User: How can a minibinder cover a hydrophobic patch while accommodating the charged and polar groups around it? The target is the protein with UniProt accession Q56419.

Target: MEGRTLEEVQEEVFKRHGVLVPKKELEDLAKALEEAGLLLTEKVEARLKEEEEKLKRERPMRLAGLSYPEGEREARAFLEAFRASYPGEGEEARVLLMPHLEPSRVPEVYGAALAALEKTPPPERIYLVGVAHRPLKEKAAALPVPFQTPFGPALPDLPALQALDALLPFELFNTPLAFREEHSLELPLFFLKGRFPEARVLPLLVARRSPELGEALKVVLRDFPGLLVLAVDLSHVGPRFGDTPLTRTLAEEARRRDLGFLERLAEGEPEAALAFLGANPTRIDGVEVVASLLPLLRERKGKVLAHRLDLEAPTLSAVGAGTLVL

Starting binder: GDLIERLEELAEEVIRYLKEHGEEELAREIEEQIKDIIEALKSGDTESAIEILTELAETIARVLHRLGAPEELVQKVAWLIMDVARALGMSPEQIYEIAKRFARAIER

Predicted starting complex, target first:
């Protein structure tokens, strides 16, 4: 509709329908549509402000009853079922890479994360770093409020968050609305809160590479020790992601890229892991998180516990998910 | 102006909790320290105000921990302290130090 003059609209109507609509009637219609659009914009803006104010006090569950059970008893049984789907043993993690993909699609990958948490001493706090799926005002953001879970609220570690904010060249608490529906925090948090009910949380999102975040976190983690969790998915392949239809060859290549990336991280070589992806282009949604956190990943050796390239039959596409301990 | 109002809000939250728990002498001491911050600000002595706030933050944290204060109150007080620190124009390093001292005192 935009980009046309009233005269052009009038001419087009005449060409198509043989009717010359008076300019006054077109002007009246244009004004009415503009006024309706302004009113809708005002209502949307008011609702967004209201939701933003609510998010300054707490972040409610959005995926209860959809991705995990709402009731605490059922939620605990859900955790045990996921642990059982991974028959192996974990290893202690100081850094845990885990997915944020729908849990039922990759149950053994989440099970491997639970196995790692079993071997990990209960931390005082968890640095939970997800991927922003909505724009942030800055490269990264945090929301310093309780996140609701079926196991009770995951309380923020406010002193650690304030210390982190003080070290950054931008305001850390910058985009509350981006957290409203952010599953990359909510889904891993369910598993983390279920295993570490007393741990406070630093809920962080990365939108773009932020070397400043990694340097600041290295300092904060020294003074405020805790578990670092990278809540990231791996390869995104197929038409849902603007790619060619998934073939066996493309799936094998995606699996190889995911494992090559994870193995280089496990050797303590995060720069090599990123360079490996540059030589083998793919859509991995966690790359900005890894690229931001290099100081925390260097020389930290570990193990890949699980990987799955999950096939999406309706879209002929796939998403990779993995569990890595460092 | 607005800084003094924030200091008074911080004082009110902490002092009310202390009085409810029978700590009236400590409440008086904290009230006095906040008055000292305000006096330093009125005389243009921002450095003294920062120094007093830094020590006060640790003292408040230690007291709230000793009394078993609810996490919601601890969070509100922590937020107010950091709001005051920012309004005082404290450097990033000074703000980091207050956050660290508060956290260590509240965890002990």
């Amino acid at each position: 509709m935009e980009g046309r003059t009233l005269e052009e609209v009038q001419e087009e109507v005449f060409k198509r329908h043989g009717v010359l609509v008076p300019k006054k009637e077109l002007e009246d219609l244009a004004k009415a549509l503009e006024e309706a659009g302004l009113l809708l914009t005002e209502k949307v803006e008011a609702r967004l402000k209201e939701e933003e104010e609510k998010l300054k006090r707490e972040r409610p569950m959005r995926l209860a009853g959809l991705s995990y059970p709402e009731g605490e008893r059922e939620a605990r049984a859900f955790l045990e079922a996921f642990r059982a789907s991974y028959p192996g043993e974990g290893e202690e993690a100081r850094v845990l890479l885990m997915p944020h993909l729908e849990p039922s699609r990759v149950p053994e990958v989440y099970g491997a994360a639970l196995a790692a948490l079993e071997k990990t001493p209960p931390p005082e706090r968890i640095y939970l770093v997800g991927v922003a799926h909505r724009p942030l005002k800055e490269k990264a953001a945090a929301l310093p409020v309780p996140f609701q879970t079926p196991f009770g609220p995951a309380l923020p570690d406010l002193p650690a968050l304030q210390a982190l904010d003080a070290l950054l060249p931008f305001e850390l608490f910058n985009t509350p609305l981006a957290f409203r529906e952010e599953h990359s925090l909510e889904l891993p948090l369910f598993f983390l809160k279920g295993r570490f009910p007393e741990a406070r949380v630093l809920p962080l999102l990365v939108a773009r590479r932020s070397p400043e975040l990694g340097e600041a976190l290295k300092v904060v983690l020294r003074d405020f020790p805790g578990l670092l969790v990278l809540a990231v998915d791996l390869s995104h392949v197929g038409p849902r992601f603007g790619d060619t239809p998934l073939t066996r060859t493309l799936a094998e290549e995606a699996r190889r890229r995911d494992l090559g990336f994870l193995e280089r991280l496990a050797e303590g070589e995060p720069e090599a892991a990123l360079a490996f992806l540059g030589a083998n282009p793919t859509r991995i949604d966690g790359v900005e998180v890894v690229a931001s956190l290099l100081p925390l990943l260097r020389e930290r050796k570990g193990k890949v516990l699980a990987h799955r390239l999950d096939l999406e039959a309706p879209t002929l596409s796939a998403v990779g998910a993995g569990t890595l301990v460092l | 102006g607005d800084l003094i109002e924030r200091l008074e809000e911080l004082a009110e939250e902490v002092i009310r909790y202390l009085k409810e728990h029978g700590e009236e002498e400590l409440a008086r001491e904290i009230e006095e320290q906040i008055k000292d911050i305000i006096e330093a600000l009125k005389s243009g002595d921002t450095e003294s105000a920062i120094e007093i706030l830094t020590e006060l933050a640790e003292t408040i944290a230690r007291v709230l921990h000793r009394l078993g204060a609810p996490e919601e109150l601890v969070q509100k007080v922590a937020w107010l302290i950091m709001d005051v620190a920012r309004a005082l124009g404290m450097s990033p390093e000074q703000i980091y130090e207050i956050a660290k001292r508060f956290a260590r005192a509240i965890e002990r």

Advisor: This binder lays its fourth and fifth helices across the target's nonpolar Leu158, Pro159, Ala163 and Phe224, amid polar neighbours such as Glu124, Gln162, Arg200 and Asp223. All structures and binding effects here are computed, not measured.

User: Can changing binder methionine 82 to tyrosine and isoleucine 95 to leucine be regarded as beneficial?

Advisor: Yes, the predicted benefit is large, and this variant becomes the parent for further substitutions. On helix 4, Met82 only rests against target Gln162. Tyr82 keeps that contact, reaches target Asp165, and hydrogen-bonds to it and to the backbone of Gln162 and Ala166. Leu95, on helix 5, loosens the contact with Ala166. A rigid ring presenting a hydroxyl plausibly explains the gain, although the substitutions are not separated.

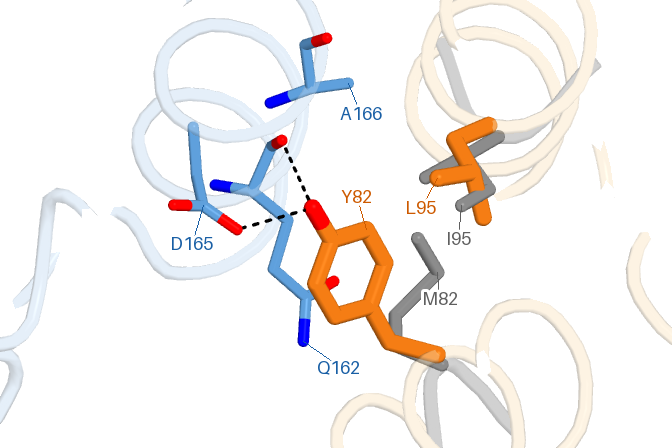
Methionine 82 to tyrosine and isoleucine 95 to leucine, with old side chains gray, new ones orange, and target Gln162, Asp165 and Ala166 blue. Here and below, any dashes link polar atoms that lie close in one sampled model; a bond that most other predictions lack is treated as absent in the text.

User: Is binding better after tyrosine 96 to isoleucine and phenylalanine 102 to tyrosine, or not?

Advisor: It is predicted to be worse, so the parent stays. On helix 5, Ile96 still meets target Ala163 and Leu167, but loses tyrosine's reach to Val219, Val220 and Asp223, including hydrogen bonds to Asp223 and the Val219 backbone. Either ring at binder position 102 only grazes target Pro159, so the shorter, hydroxyl-free Ile96 is the likelier cause.

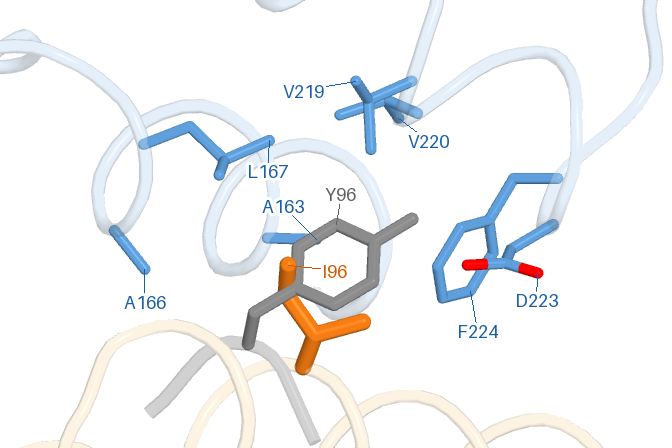
Tyrosine 96 to isoleucine, near target Leu167, Val219 and Asp223.

User: Does the variant with leucine 95 to isoleucine and glutamate 107 to tryptophan bind less well than the parent?

Advisor: No, it is predicted to bind better and becomes the parent. The restored Ile95 settles against target Ala166. Near the end of helix 5, Glu107 forms salt bridges with target Arg125 and Arg200, but lies close to the acidic Glu124 and Asp157. Trp107 instead hydrogen-bonds to Asp157 and lies against Pro159 and Arg200. Relieved repulsion or better packing at either position could contribute.

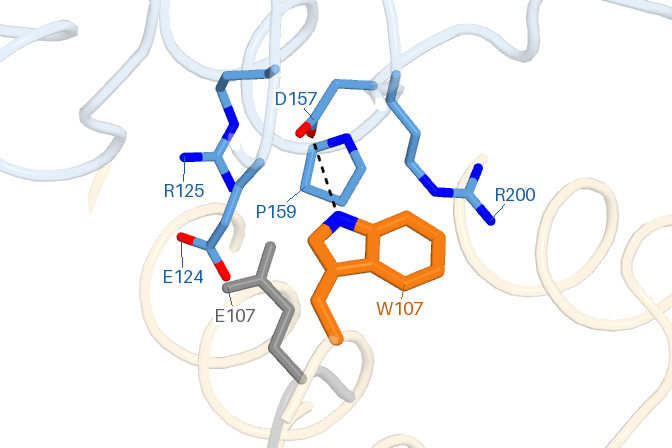
Glutamate 107 to tryptophan, among target Glu124, Arg125, Asp157, Pro159 and Arg200.

User: If we change arginine 28 to glutamate, lysine 76 to arginine and alanine 78 to serine, do we lose affinity?

Advisor: No, predicted affinity is about the same, and the parent stays. Binder positions 28 (helix 2) and 76 (helix 4) make no lasting target contact. Ser78, like alanine, touches target Leu158 and hydrogen-bonds to Gln162, so its hydroxyl seems to add little.

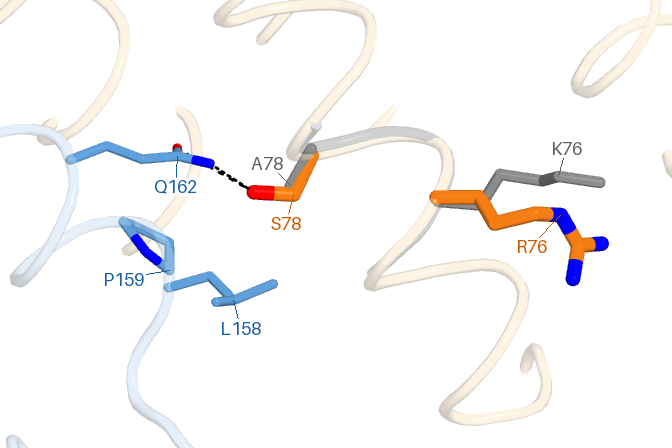
Alanine 78 to serine and lysine 76 to arginine, with target Leu158, Pro159 and Gln162.

User: Indicate whether lysine 76 to tyrosine with tryptophan 107 to glutamate raises, lowers or preserves binding.

Advisor: It lowers predicted binding, so neither is kept. Tyr76 does not engage the target. Glu107 regains a salt bridge to target Arg125, but gives up tryptophan's contacts and again approaches Glu124, possibly a poor trade. The salt bridge from binder Glu71 to target Arg200 also disappears.

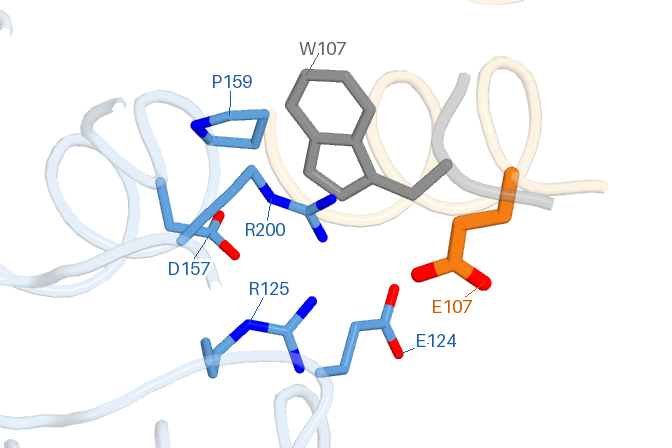
Tryptophan 107 to glutamate, with target Glu124, Arg125, Asp157 and Arg200.

User: Does isoleucine 106 to phenylalanine with tryptophan 107 to glutamate reduce the binder's hold?

Advisor: No, the modelled hold is essentially unaffected, and the parent stays. Binder position 106 has no stable target contact before or after. Glu107 again loses tryptophan's contacts and sits near target Glu124. The contacts do not explain why this pair escapes a penalty.

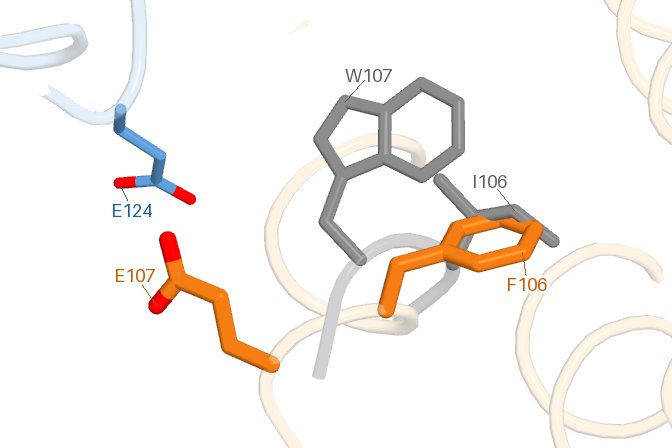
Tryptophan 107 to glutamate and isoleucine 106 to phenylalanine, with target Glu124 and the old binder laid onto the new pose.

User: Can alanine 87 to arginine with alanine 99 to serine be considered beneficial?

Advisor: No, the pair is predicted to be inconsequential and is not kept. Position 87, on binder helix 4, remains out of steady contact. On helix 5, Ser99 touches target Ala163 as alanine does, suggesting that either small side chain fits.

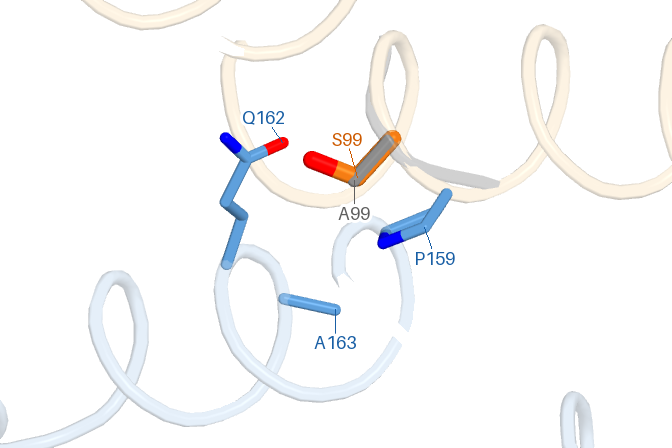
Alanine 99 to serine, beside target Pro159, Gln162 and Ala163.

User: Is binding better after isoleucine 95 to phenylalanine and tryptophan 107 to glutamate?

Advisor: No, it is predicted to be far worse, and the parent stays. Phe95 still meets target Ala166, while Glu107 finds no lasting partner. Binder Tyr82 loses its hydrogen bond to the target's Gln162 backbone, and binder Arg86 its salt bridge to target Glu171. The bulkier Phe95 may disturb the fit nearby, but its effect cannot be separated from that of Glu107.

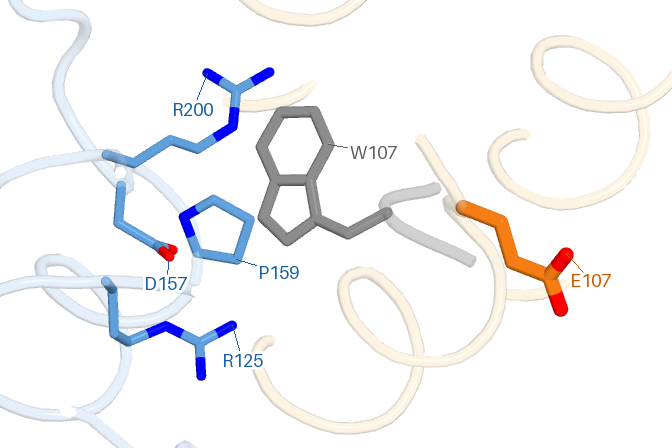
Tryptophan 107 to glutamate, with target Arg125, Asp157, Pro159 and Arg200.

User: Does the variant with glutamate 97 to aspartate, alanine 103 to serine and tryptophan 107 to serine bind less well than the parent?

Advisor: No, it is predicted to bind better and becomes the parent. Along helix 5, position 97 still has no steady partner, and Ser103 keeps alanine's contacts with target Pro159 and Phe224. Ser107 sheds tryptophan's contacts and merely brushes target Glu124, while binder Ala99 gains contact with Pro159. A large ring at 107 thus appears dispensable, but the contacts do not clearly assign the gain.

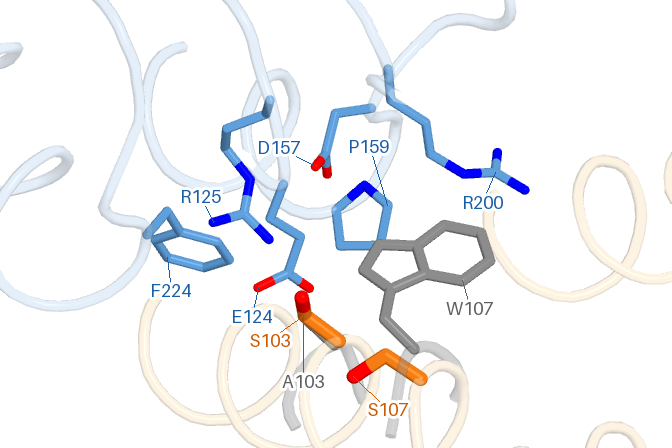
Alanine 103 to serine and tryptophan 107 to serine, near target Glu124, Pro159 and Phe224.

User: If we change tyrosine 82 to histidine, do we lose affinity?

Advisor: Yes, predicted affinity falls sharply, so tyrosine stays. His82 still touches target Gln162, but loses the hydrogen bond to its backbone and all contact with Asp165. This substitution isolates position 82: histidine is also aromatic and polar, but probably too short to reach where tyrosine's hydroxyl does.

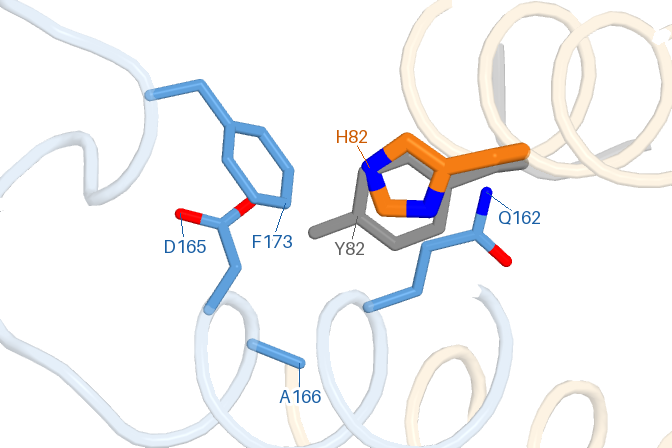
Tyrosine 82 to histidine, with target Gln162, Asp165, Ala166 and Phe173.

User: Indicate whether alanine 99 to serine alone raises, lowers or preserves binding.

Advisor: It preserves predicted binding, and the parent keeps alanine. Ser99 stays against target Ala163 but loses Pro159, a contact that seems to matter little here.

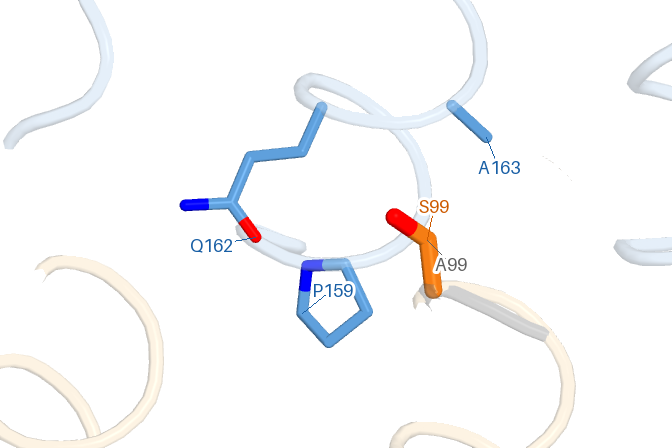
Alanine 99 to serine, with target Pro159, Gln162 and Ala163.

User: Does lysine 19 to glutamate with valine 63 to leucine weaken the hold?

Advisor: No, the computed hold is much the same, and neither is kept. These positions, on binder helices 1 and 3, form no persistent target contact. Binder Arg86 loses its salt bridge to target Glu171 without evident cost.

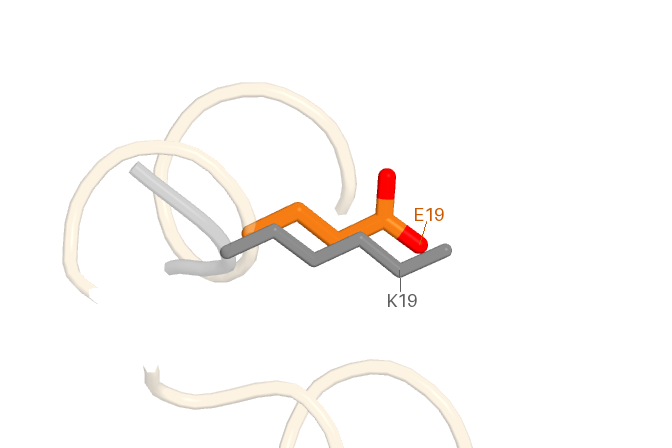
Lysine 19 to glutamate, with no target residue close enough to draw.

User: Can alanine 78 to serine alone be regarded as beneficial?

Advisor: No, it is predicted to be inconsequential, so alanine stays. Ser78 hydrogen-bonds to target Gln162, as alanine's backbone already does, and loses contact with Leu158. New salt bridges from binder Arg86 and Arg108 to target Asp165 and Glu124, respectively, bring no apparent net gain.

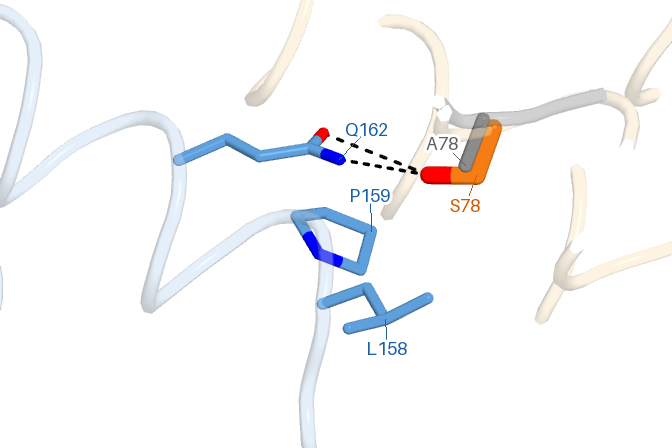
Alanine 78 to serine, beside target Leu158, Pro159 and Gln162.

User: Is binding better after valine 63 to leucine, glutamine 75 to methionine and alanine 78 to serine, or not?

Advisor: Not better; the prediction is about unchanged, and the parent stays. On helix 4, the nonpolar Met75 keeps glutamine's contact with target Leu158 and adds Pro146 and Pro156. Binder Ser78 again leaves Leu158, and Leu63 does not engage the target. Wider contact alone need not improve a design.

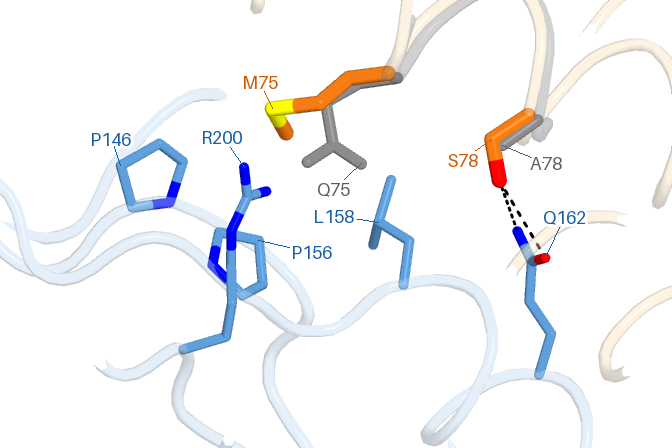
Glutamine 75 to methionine and alanine 78 to serine, with target Pro146, Pro156, Leu158 and Gln162.

User: Which design is best overall?

Advisor: The current parent: GDLIERLEELAEEVIRYLKEHGEEELAREIEEQIKDIIEALKSGDTESAIEILTELAETIARVLHRLGAPEELVQKVAWLIYDVARALGMSPEQIYDIAKRFSRAISR

It carries methionine 82 to tyrosine, glutamate 97 to aspartate, alanine 103 to serine and glutamate 107 to serine. It is predicted to bind far better than the start, with a confidently modelled interface.

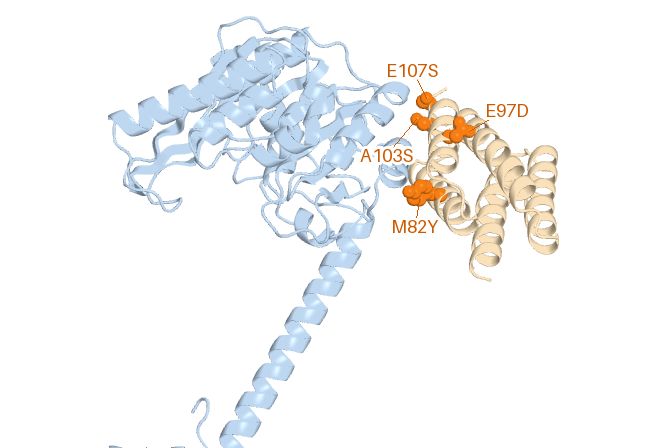
The final complex, with the target pale blue, the binder pale orange and side chains that differ from the start as orange spheres.

User: What does this target want from a binder?

Advisor: The predictions favor tyrosines that both pack and hydrogen-bond: most clearly Tyr82 against target Gln162 and Asp165, and probably Tyr96 against target Val219 and Asp223. Binder Trp79 covers target Pro144, Leu158 and Phe173, and binder Lys100 pairs with Asp223, though neither is varied.

On the binder, they also favor isoleucine at 95, accept alanine or serine at 78, 99 and 103, and lean toward a neutral residue at 107, where the target mixes charges. They argue against histidine at 82 and, less certainly because those substitutions come paired, against isoleucine at 96, phenylalanine at 95 and glutamate at 107.